Fitting a minibinder to the tryptophan synthase alpha chain

The site on the tryptophan synthase alpha chain poses a problem of mixed chemistry. Hydrophobic side chains on its strands lie among loops rich in aspartate, glycine and proline, with arginines nearby. A binder must cover the nonpolar surface without stranding the charges around it. All structures and outcomes here are computational estimates, and none has been measured.

Target sequence: MSNRIDTTFAKLAETNTAAFVAYVAAGDPDMERSLEIIRGLADAGADVIELGVPFSDPLADGVVNQLAADRALKAGATFTKVLQLIRDFRTTHETPIVLFTYLNPIYTYGYERFHADAAAAGADGVLLLDLPPDEAKLNAELAKSEGLKHITLIAPTSPDERIAELAKQSEGFIYALSRTGVTGAQAAPSASIGETVAKIKQHTKTPVCIGFGINTPEQAAMVASVSDGVVVGSAIVNQVDVHQNDANVAEQVAAFTKPLIDATKA

Starting binder, 74 residues: MYEFLIKTYRDKEDGKIYLIVYDVKEDKEYEKIFDNESESDNEVKIVIIELLEYFGSKGIKVKFYNGKFYIKKR

Structure prediction before any mutation:
């Protein structure tokens, strides 16, 4: 077991502790600050860092994450610079890195070259948002050949047979999406999340991390109580936005995130 | 062979995410608007996955498109 993702979740399982998965756009607001931000997130206790590869047509991003990609691109982010960001991070930290990306940047860079260079830079996994089936198989094989985990994304509305298929082929961890603000918002959303986790767990031992739109320690604790981990993205990315002109942006982002991390692990 | 085109964009004036699905054969456009105050990043991703799974289950080829659509009625 040499992959950092597997090692991390194995250690967390020994203490029945949920993972904290932090998302930011790579190079937001610029490459130097982005490095400080991910170091600060790791120091605050984030167990996995998801690095969004900036792309001009982020089909599946909400406004906060689209604006983050825009900031990074305007500051000159390229995939080559994202690789250097990972190398620089590896000089000080062993926190697992998952590259969160659309297919088009990978195709443009070259599928084989992308996986080889990502692994060599120190990435541990890839999550691809918009894969057609044939491309999914090819890229999963290329990731495996380089020791990268191919992270599976599951929607709560996917048919049960589709969930079973995805879960059986999963590795590293599963990123399961959950809705916020649905009808019956006063109902116990922990039951809906728990049901999704249970459905997935019928078919795999792979850890299941929930994306729920977490903004508060109470939400983080709730999601952690019914899953193997929490994924926090837009809330953290919004802190990068509001502090983008502050010299201490990395400290502000870490300070916002620390209570969420602590609540996840309580 | 039927083809659907999918794109999203952020409108500069209202700041909202627009999801457009264009039916090439019927020359019809369908739209969903994500209100940035009530919609999360997860909701955009869930809707995109739902569309891909729906079209995939029916064997319909879908293309992601970042150019202009042409919607013409006779």
């Amino acid at each position: 077991m040499s992959n950092r993702i597997d090692t991390t979740f194995a250690k967390l399982a020994e203490t029945n502790t949920a993972a904290f998965v932090a998302y930011v756009a790579a190079g937001d607001p610029d490459m130097e600050r982005s490095l400080e931000i991910i170091r600060g997130l790791a120091d605050a206790g984030a167990d996995v860092i998801e690095l969004g590869v900036p792309f001009s047509d982020p089909l599946a991003d909400g406004v906060v994450n689209q604006l983050a990609a825009d900031r990074a691109l305007k500051a000159g982010a390229t995939f080559t610079k994202v690789l250097q960001l990972i190398r620089d991070f590896r000089t000080t930290h062993e926190t697992p890195i998952v590259l969160f990306t659309y297919l088009n940047p990978i195709y443009t860079y070259g599928y084989e070259r992308f996986h080889a260079d990502a692994a060599a830079a120190g990435a541990d996994g890839v999550l691809l948002l918009d894969l057609p089936p044939d491309e999914a198989k090819l890229n999963a094989e290329l990731a495996k050949s380089e020791g990268l985990k191919h992270i599976t994304l599951i929607a709560p509305t996917s048919p049960d047979e589709r969930i079973a298929e995805l879960a059986k082929q999963s590795e590293g961890f599963i990123y399961a999406l959950s809705r916020t603000g649905v009808t019956g918002a006063q109902a116990a959303p922990s039951a809906s999340i728990g049901e999704t986790v249970a459905k997935i767990k019928q078919h795999t031992k792979t850890p299941v991390c929930i994306g729920f739109g977490i903004n508060t320690p109470e939400q983080a604790a709730m999601v952690a109580s019914v899953s193997d981990g929490v994924v926090v993205g837009s809330a953290i990315v919004n802190q990068v936005d509001v502090h983008q002109n502050d010299a201490n942006v990395a400290e502000q982002v870490a300070a916002f995130t620390k209570p969420l991390i602590d609540a996840t692990k309580a | 062979m039927y083809e659907f085109l999918i794109k999203t964009y952020r409108d500069k004036e209202d700041g909202k995410i627009y999801l457009i699905v264009y039916d090439v054969k019927e020359d019809k456009e369908y739209e969903k608007i994500f209100d940035n105050e009530s919609e999360s990043d997860n909701e955009v991703k869930i809707v995109i996955i739902e569309l891909l799974e729906y079209f995939g289950s029916k064997g319909i080829k879908v293309k992601f498109y970042n150019g202009k659509f042409y919607i013409k009625k006779r």

Substitutions are always in the binder, and each variant is compared with the parent, the best design so far.

1. I6M/E53M replaces a strand isoleucine that grazes target L59 and a helix glutamate that bonds to target S158 and R162. The variant ranks worse, with no reliable pose. Methionine cannot form the salt bridge to R162, a plausible cause, although I6M may contribute.

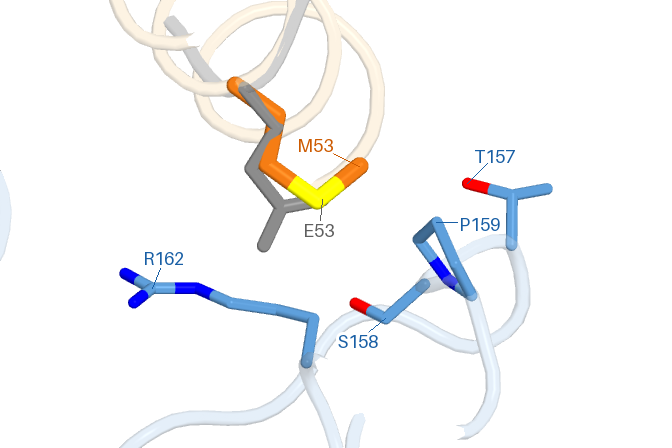
E53M beside target S158 and R162, with the old side chain gray, the new one orange and target residues blue. Throughout, dashed lines are the polar contacts of just the one model drawn; the text counts only contacts that most of the models share.

2. R10T/K45M removes a strand arginine paired with target D70 and a helix lysine that pairs with target D61 while touching A60, F100 and L129. The pair is predicted to be tolerated, and the parent stays. Binder T10 hydrogen-bonds to target Q66, while M45 keeps the nonpolar contacts and adds target L153. These gains may offset the lost salt bridges.

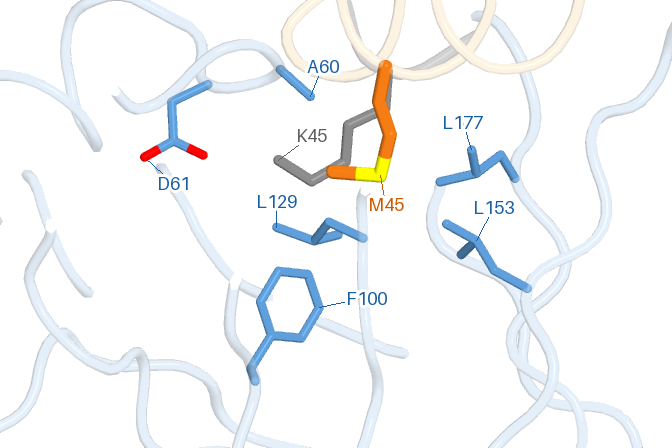
K45M among target A60, D61, F100, L129, L153 and L177.

3. D41M/E43K alters the helix where binder D41 hydrogen-bonds to target G62 and N65, and binder E43 pairs with target R179. The model finds this variant far less likely to bind and cannot place it with confidence. Lost hydrogen bonds and a lysine facing arginine could each be responsible.

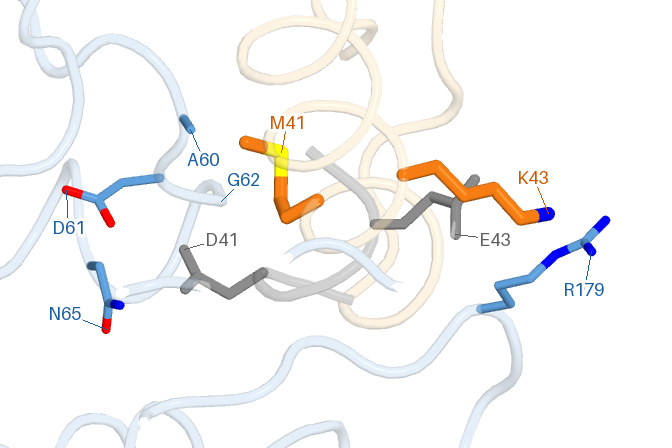
D41M/E43K near target D61, G62, N65 and R179.

4. G56F/F64N changes a helix glycine with no stable contact and a strand phenylalanine lying against target L59 and D130. The variant ranks higher and becomes the parent. Binder F56 covers target L131, P132 and P133, while N64 retains L59 and hydrogen-bonds to the backbone of target D57. Either the newly covered surface or the polar contact could explain the gain.

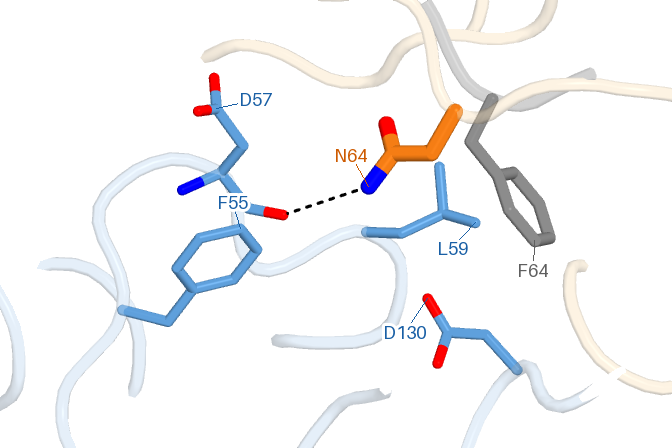
F64N beside target D57, L59 and D130.

5. I17W enlarges a strand residue resting on target G62, V63 and Q66. It is computed to be unfavorable. Tryptophan keeps V63 and Q66 but loses G62, and binder E39 leaves V63, suggesting that the ring fits this loop poorly.

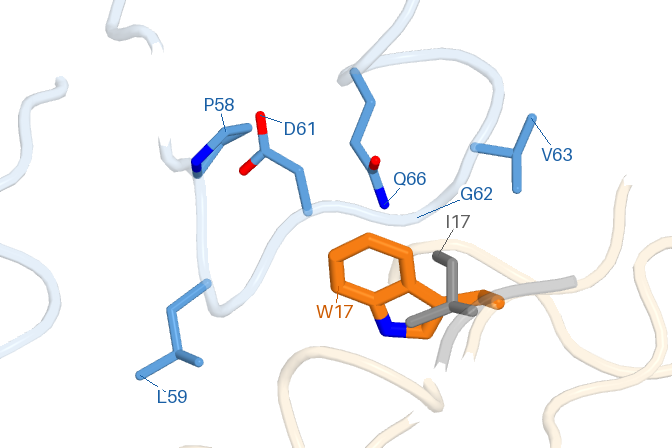
I17W near target G62, V63 and Q66.

6. D41K reverses the charge of a helix residue that hydrogen-bonds to target G62 and N65 but sits near the like-charged target D61. The variant ranks lower. Lysine contacts target T180 instead of pairing with D61, and binder N42 loses its bond to the target S178 backbone. The aspartate's hydrogen bonds apparently outweigh its repulsion.

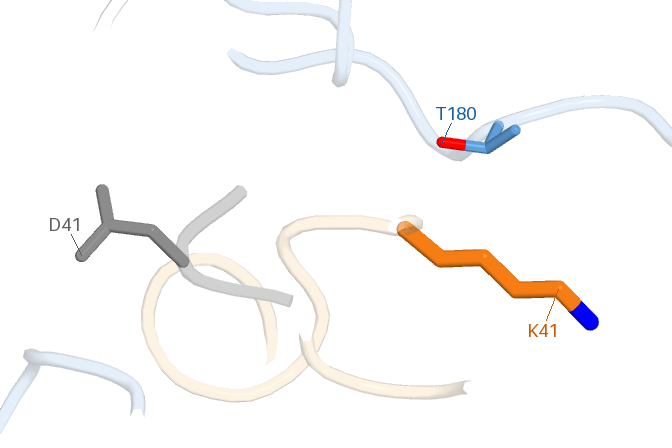
D41K and target T180, with the old binder superimposed on the new pose.

7. S40A/I49V trims a helix serine that skims target G62 and a helix isoleucine touching target L153 and A155. The pair is predicted to be advantageous and is carried forward. Binder A40 has no lasting contact, and V49 keeps both partners. The pose shifts, with binder T8 exchanging target L59 for Q66 and binder N36 bonding to target N215. Smaller side chains may let the helix settle differently, but neither substitution can be credited alone.

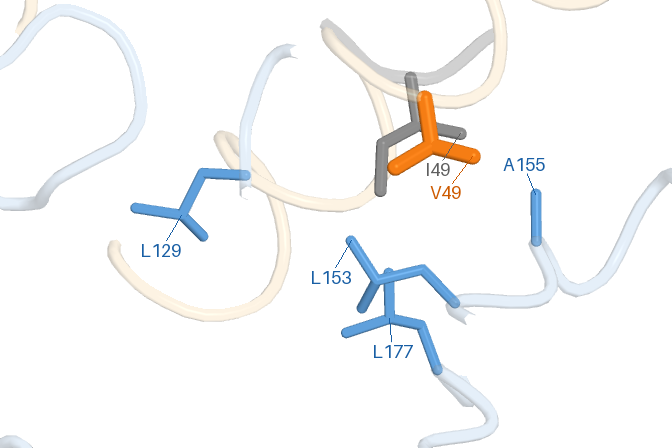
I49V among target L129, L153, A155 and L177.

8. S38H/N66P replaces a helix serine that touches target G213 and hydrogen-bonds to N215 and S234, along with a loop asparagine at the fringe of target D57 and N104. The ranking is essentially unchanged, so the parent stays. Histidine keeps the S234 bond and reaches target A235, while proline only brushes N104. Lost contacts from binder N36 and E37 may cancel any benefit.

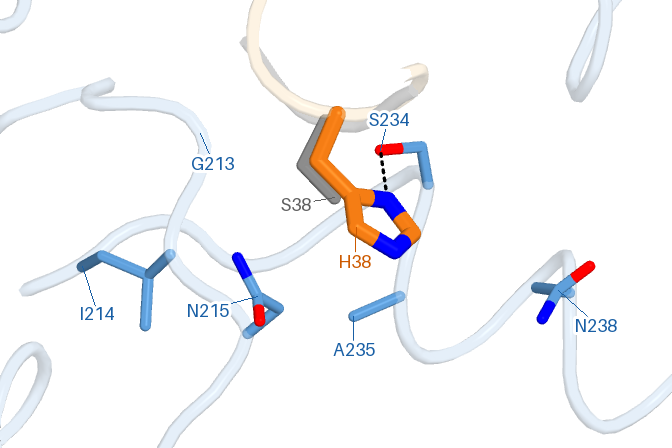
S38H beside target G213, N215, S234 and A235.

9. F56W/K61E enlarges the helix ring now touching target P133, D134 and R162, and reverses a strand charge in marginal contact with D134. The variant ranks level with the parent and is not kept. Tryptophan covers target D130 through P133, binder E61 has no steady partner, and binder E50 loses its bonds to target T157 and R179. Contacts seem to be traded without net gain.

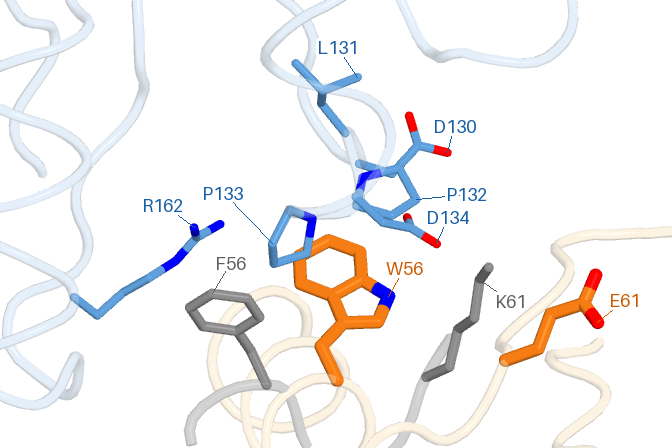
F56W/K61E near target D130 through D134 and R162.

10. T8K replaces a strand threonine whose backbone hydrogen-bonds to target Q66. By the model, the variant is less likely to bind. The bond disappears and lysine merely grazes target V63, which binder E37 also releases. A short, branched residue may hold this strand against the target better.

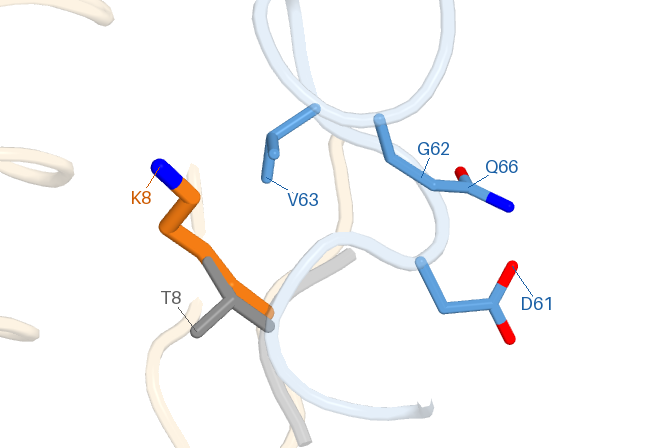
T8K near target D61, G62, V63 and Q66.

11. I60Y changes a strand residue with only glancing contact to target D134. The variant ranks better and becomes the parent. Tyrosine makes no persistent target contact, so local contacts do not explain the result. The effect may be indirect, since binder I6 gains target A60 and binder T8 adds hydrogen bonds to target D61 and Q66.

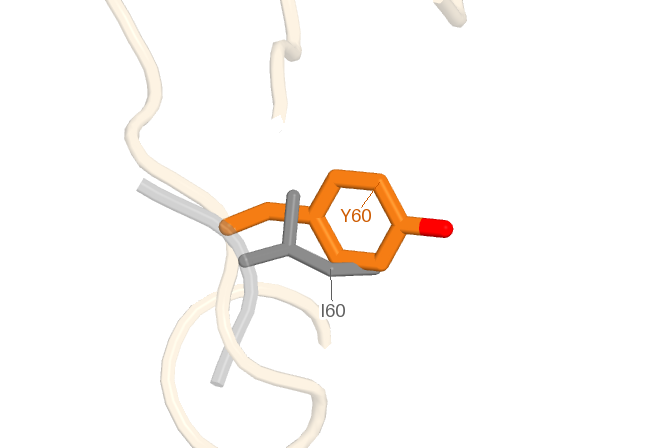
I60Y, with no target residue close enough to be drawn.

12. S38Q lengthens the helix serine that touches target G213 and hydrogen-bonds to S234. It is predicted to be tolerated, without displacing the parent. Glutamine bonds to target N215 instead and also touches A235. As with histidine, the position seems to accept a larger polar group without rewarding it.

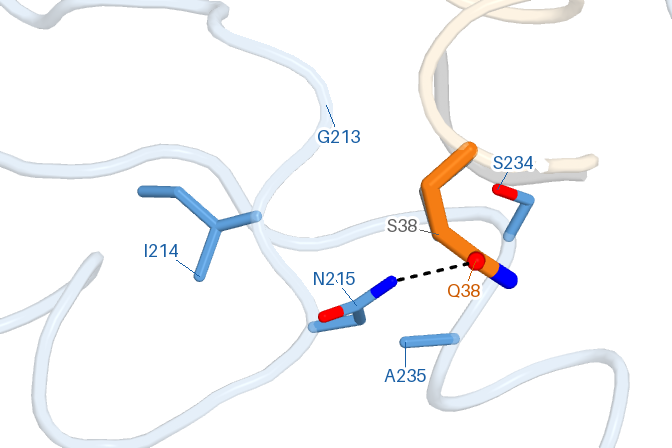
S38Q beside target G213, N215, S234 and A235.

13. E39N/K45Y replaces a helix glutamate against target T180 and the lysine lying across target F100, L129 and L177. The pair is predicted to be severely damaging. Binder N39 scarcely reaches T180, and Y45 exchanges F100 for target L153. The pose shifts, and binder T8 loses bonds to target D61 and Q66. A rigid ring may fit badly where flexible lysine and methionine are accommodated, though E39N could share the blame.

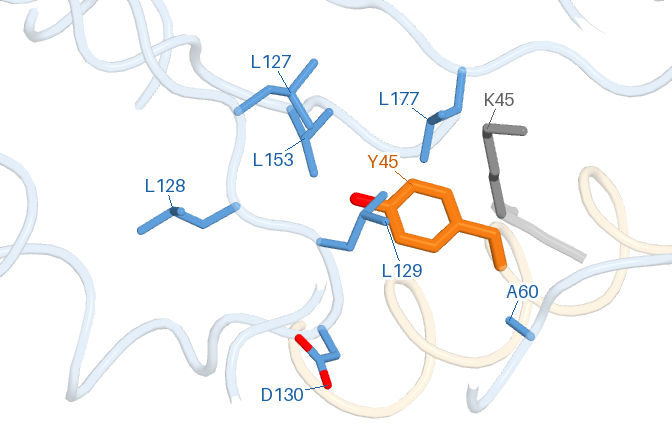
K45Y among target L129, L153 and L177.

14. E37M/V62M changes a helix glutamate touching target V64 and a strand valine at the edge of target P132. The variant ranks far lower. Binder M37 keeps V64 and adds target N238, while M62 remains peripheral. These contacts hardly explain the drop, although binder T8 again loses bonds to target D61 and Q66.

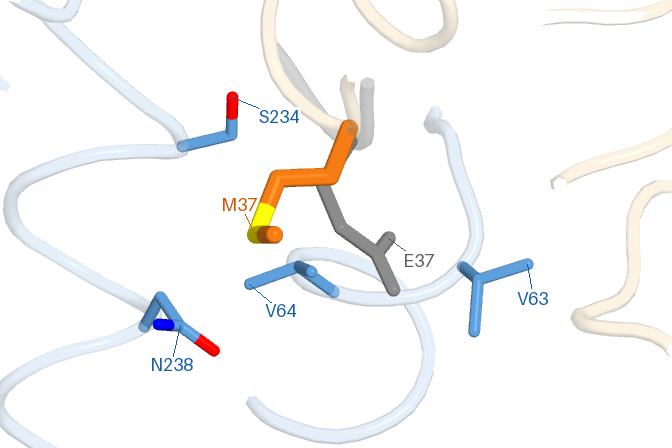
E37M near target V64 and N238.

15. I46E/V49S makes neighboring helix positions polar, where isoleucine contacts target P156, L177 and R179, and valine contacts target L153, A155 and L177. The pair is computed to be strongly unfavorable, and no dependable pose emerges. Burying a carboxylate and a hydroxyl against this largely nonpolar patch is probably costly, even with R179 nearby.

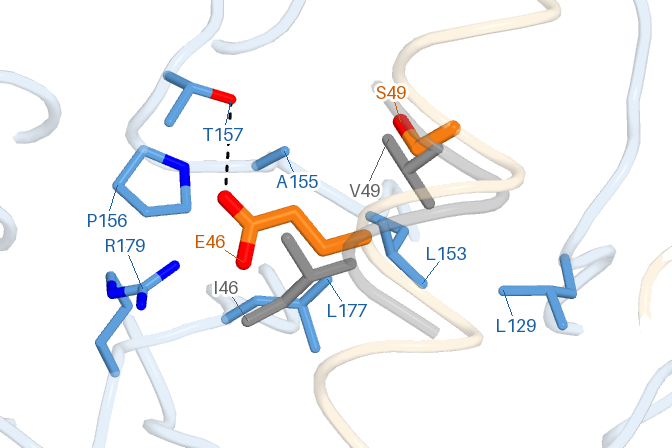
I46E/V49S facing target L153, A155, P156, L177 and R179.

The best design is variant 11, carrying S40A/I49V/G56F/I60Y/F64N. It ranks far above the start, and its interface is predicted with confidence.

Final binder: MYEFLIKTYRDKEDGKIYLIVYDVKEDKEYEKIFDNESEADNEVKIVIVELLEYFFSKGYKVKNYNGKFYIKKR

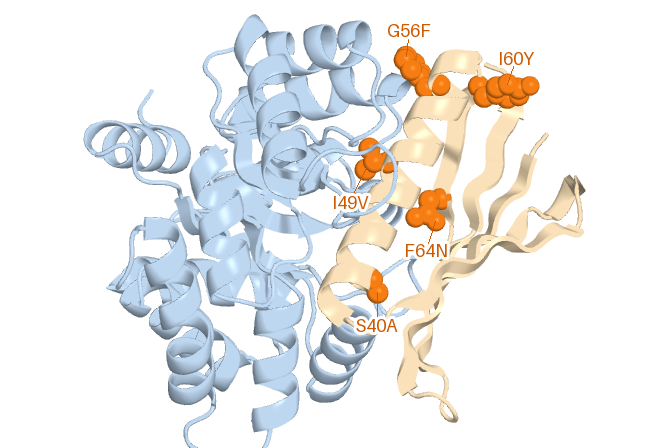
The final complex, with the target pale blue, the binder pale orange and side chains that differ from the start as orange spheres.

The predictions favor a helix with a nonpolar center and polar flanks, though many positions were tested only in pairs. At the center, binder I46 and V49 supply aliphatic groups to target L153, A155, P156 and L177, and position 45 suits a flexible lysine or methionine against target F100 and L129. An aromatic residue at binder position 56 covers target P133. On the flanks, binder E43 and E50 pair with target R179, E53 with target R162, and D41 hydrogen-bonds to target N65, while position 38 accepts several polar side chains. On the binder's strands, the model favors T8 bonded to the target's D61 to Q66 segment, N64 near target D130, and Y60 despite its lack of direct contact. The changes to avoid are lysine at binder positions 8 or 41 and tryptophan at 17. Paired variants also argue against polar residues at 46 and 49, tyrosine at 45, methionines together at 37 and 62, and removing the acids that face the target's arginines.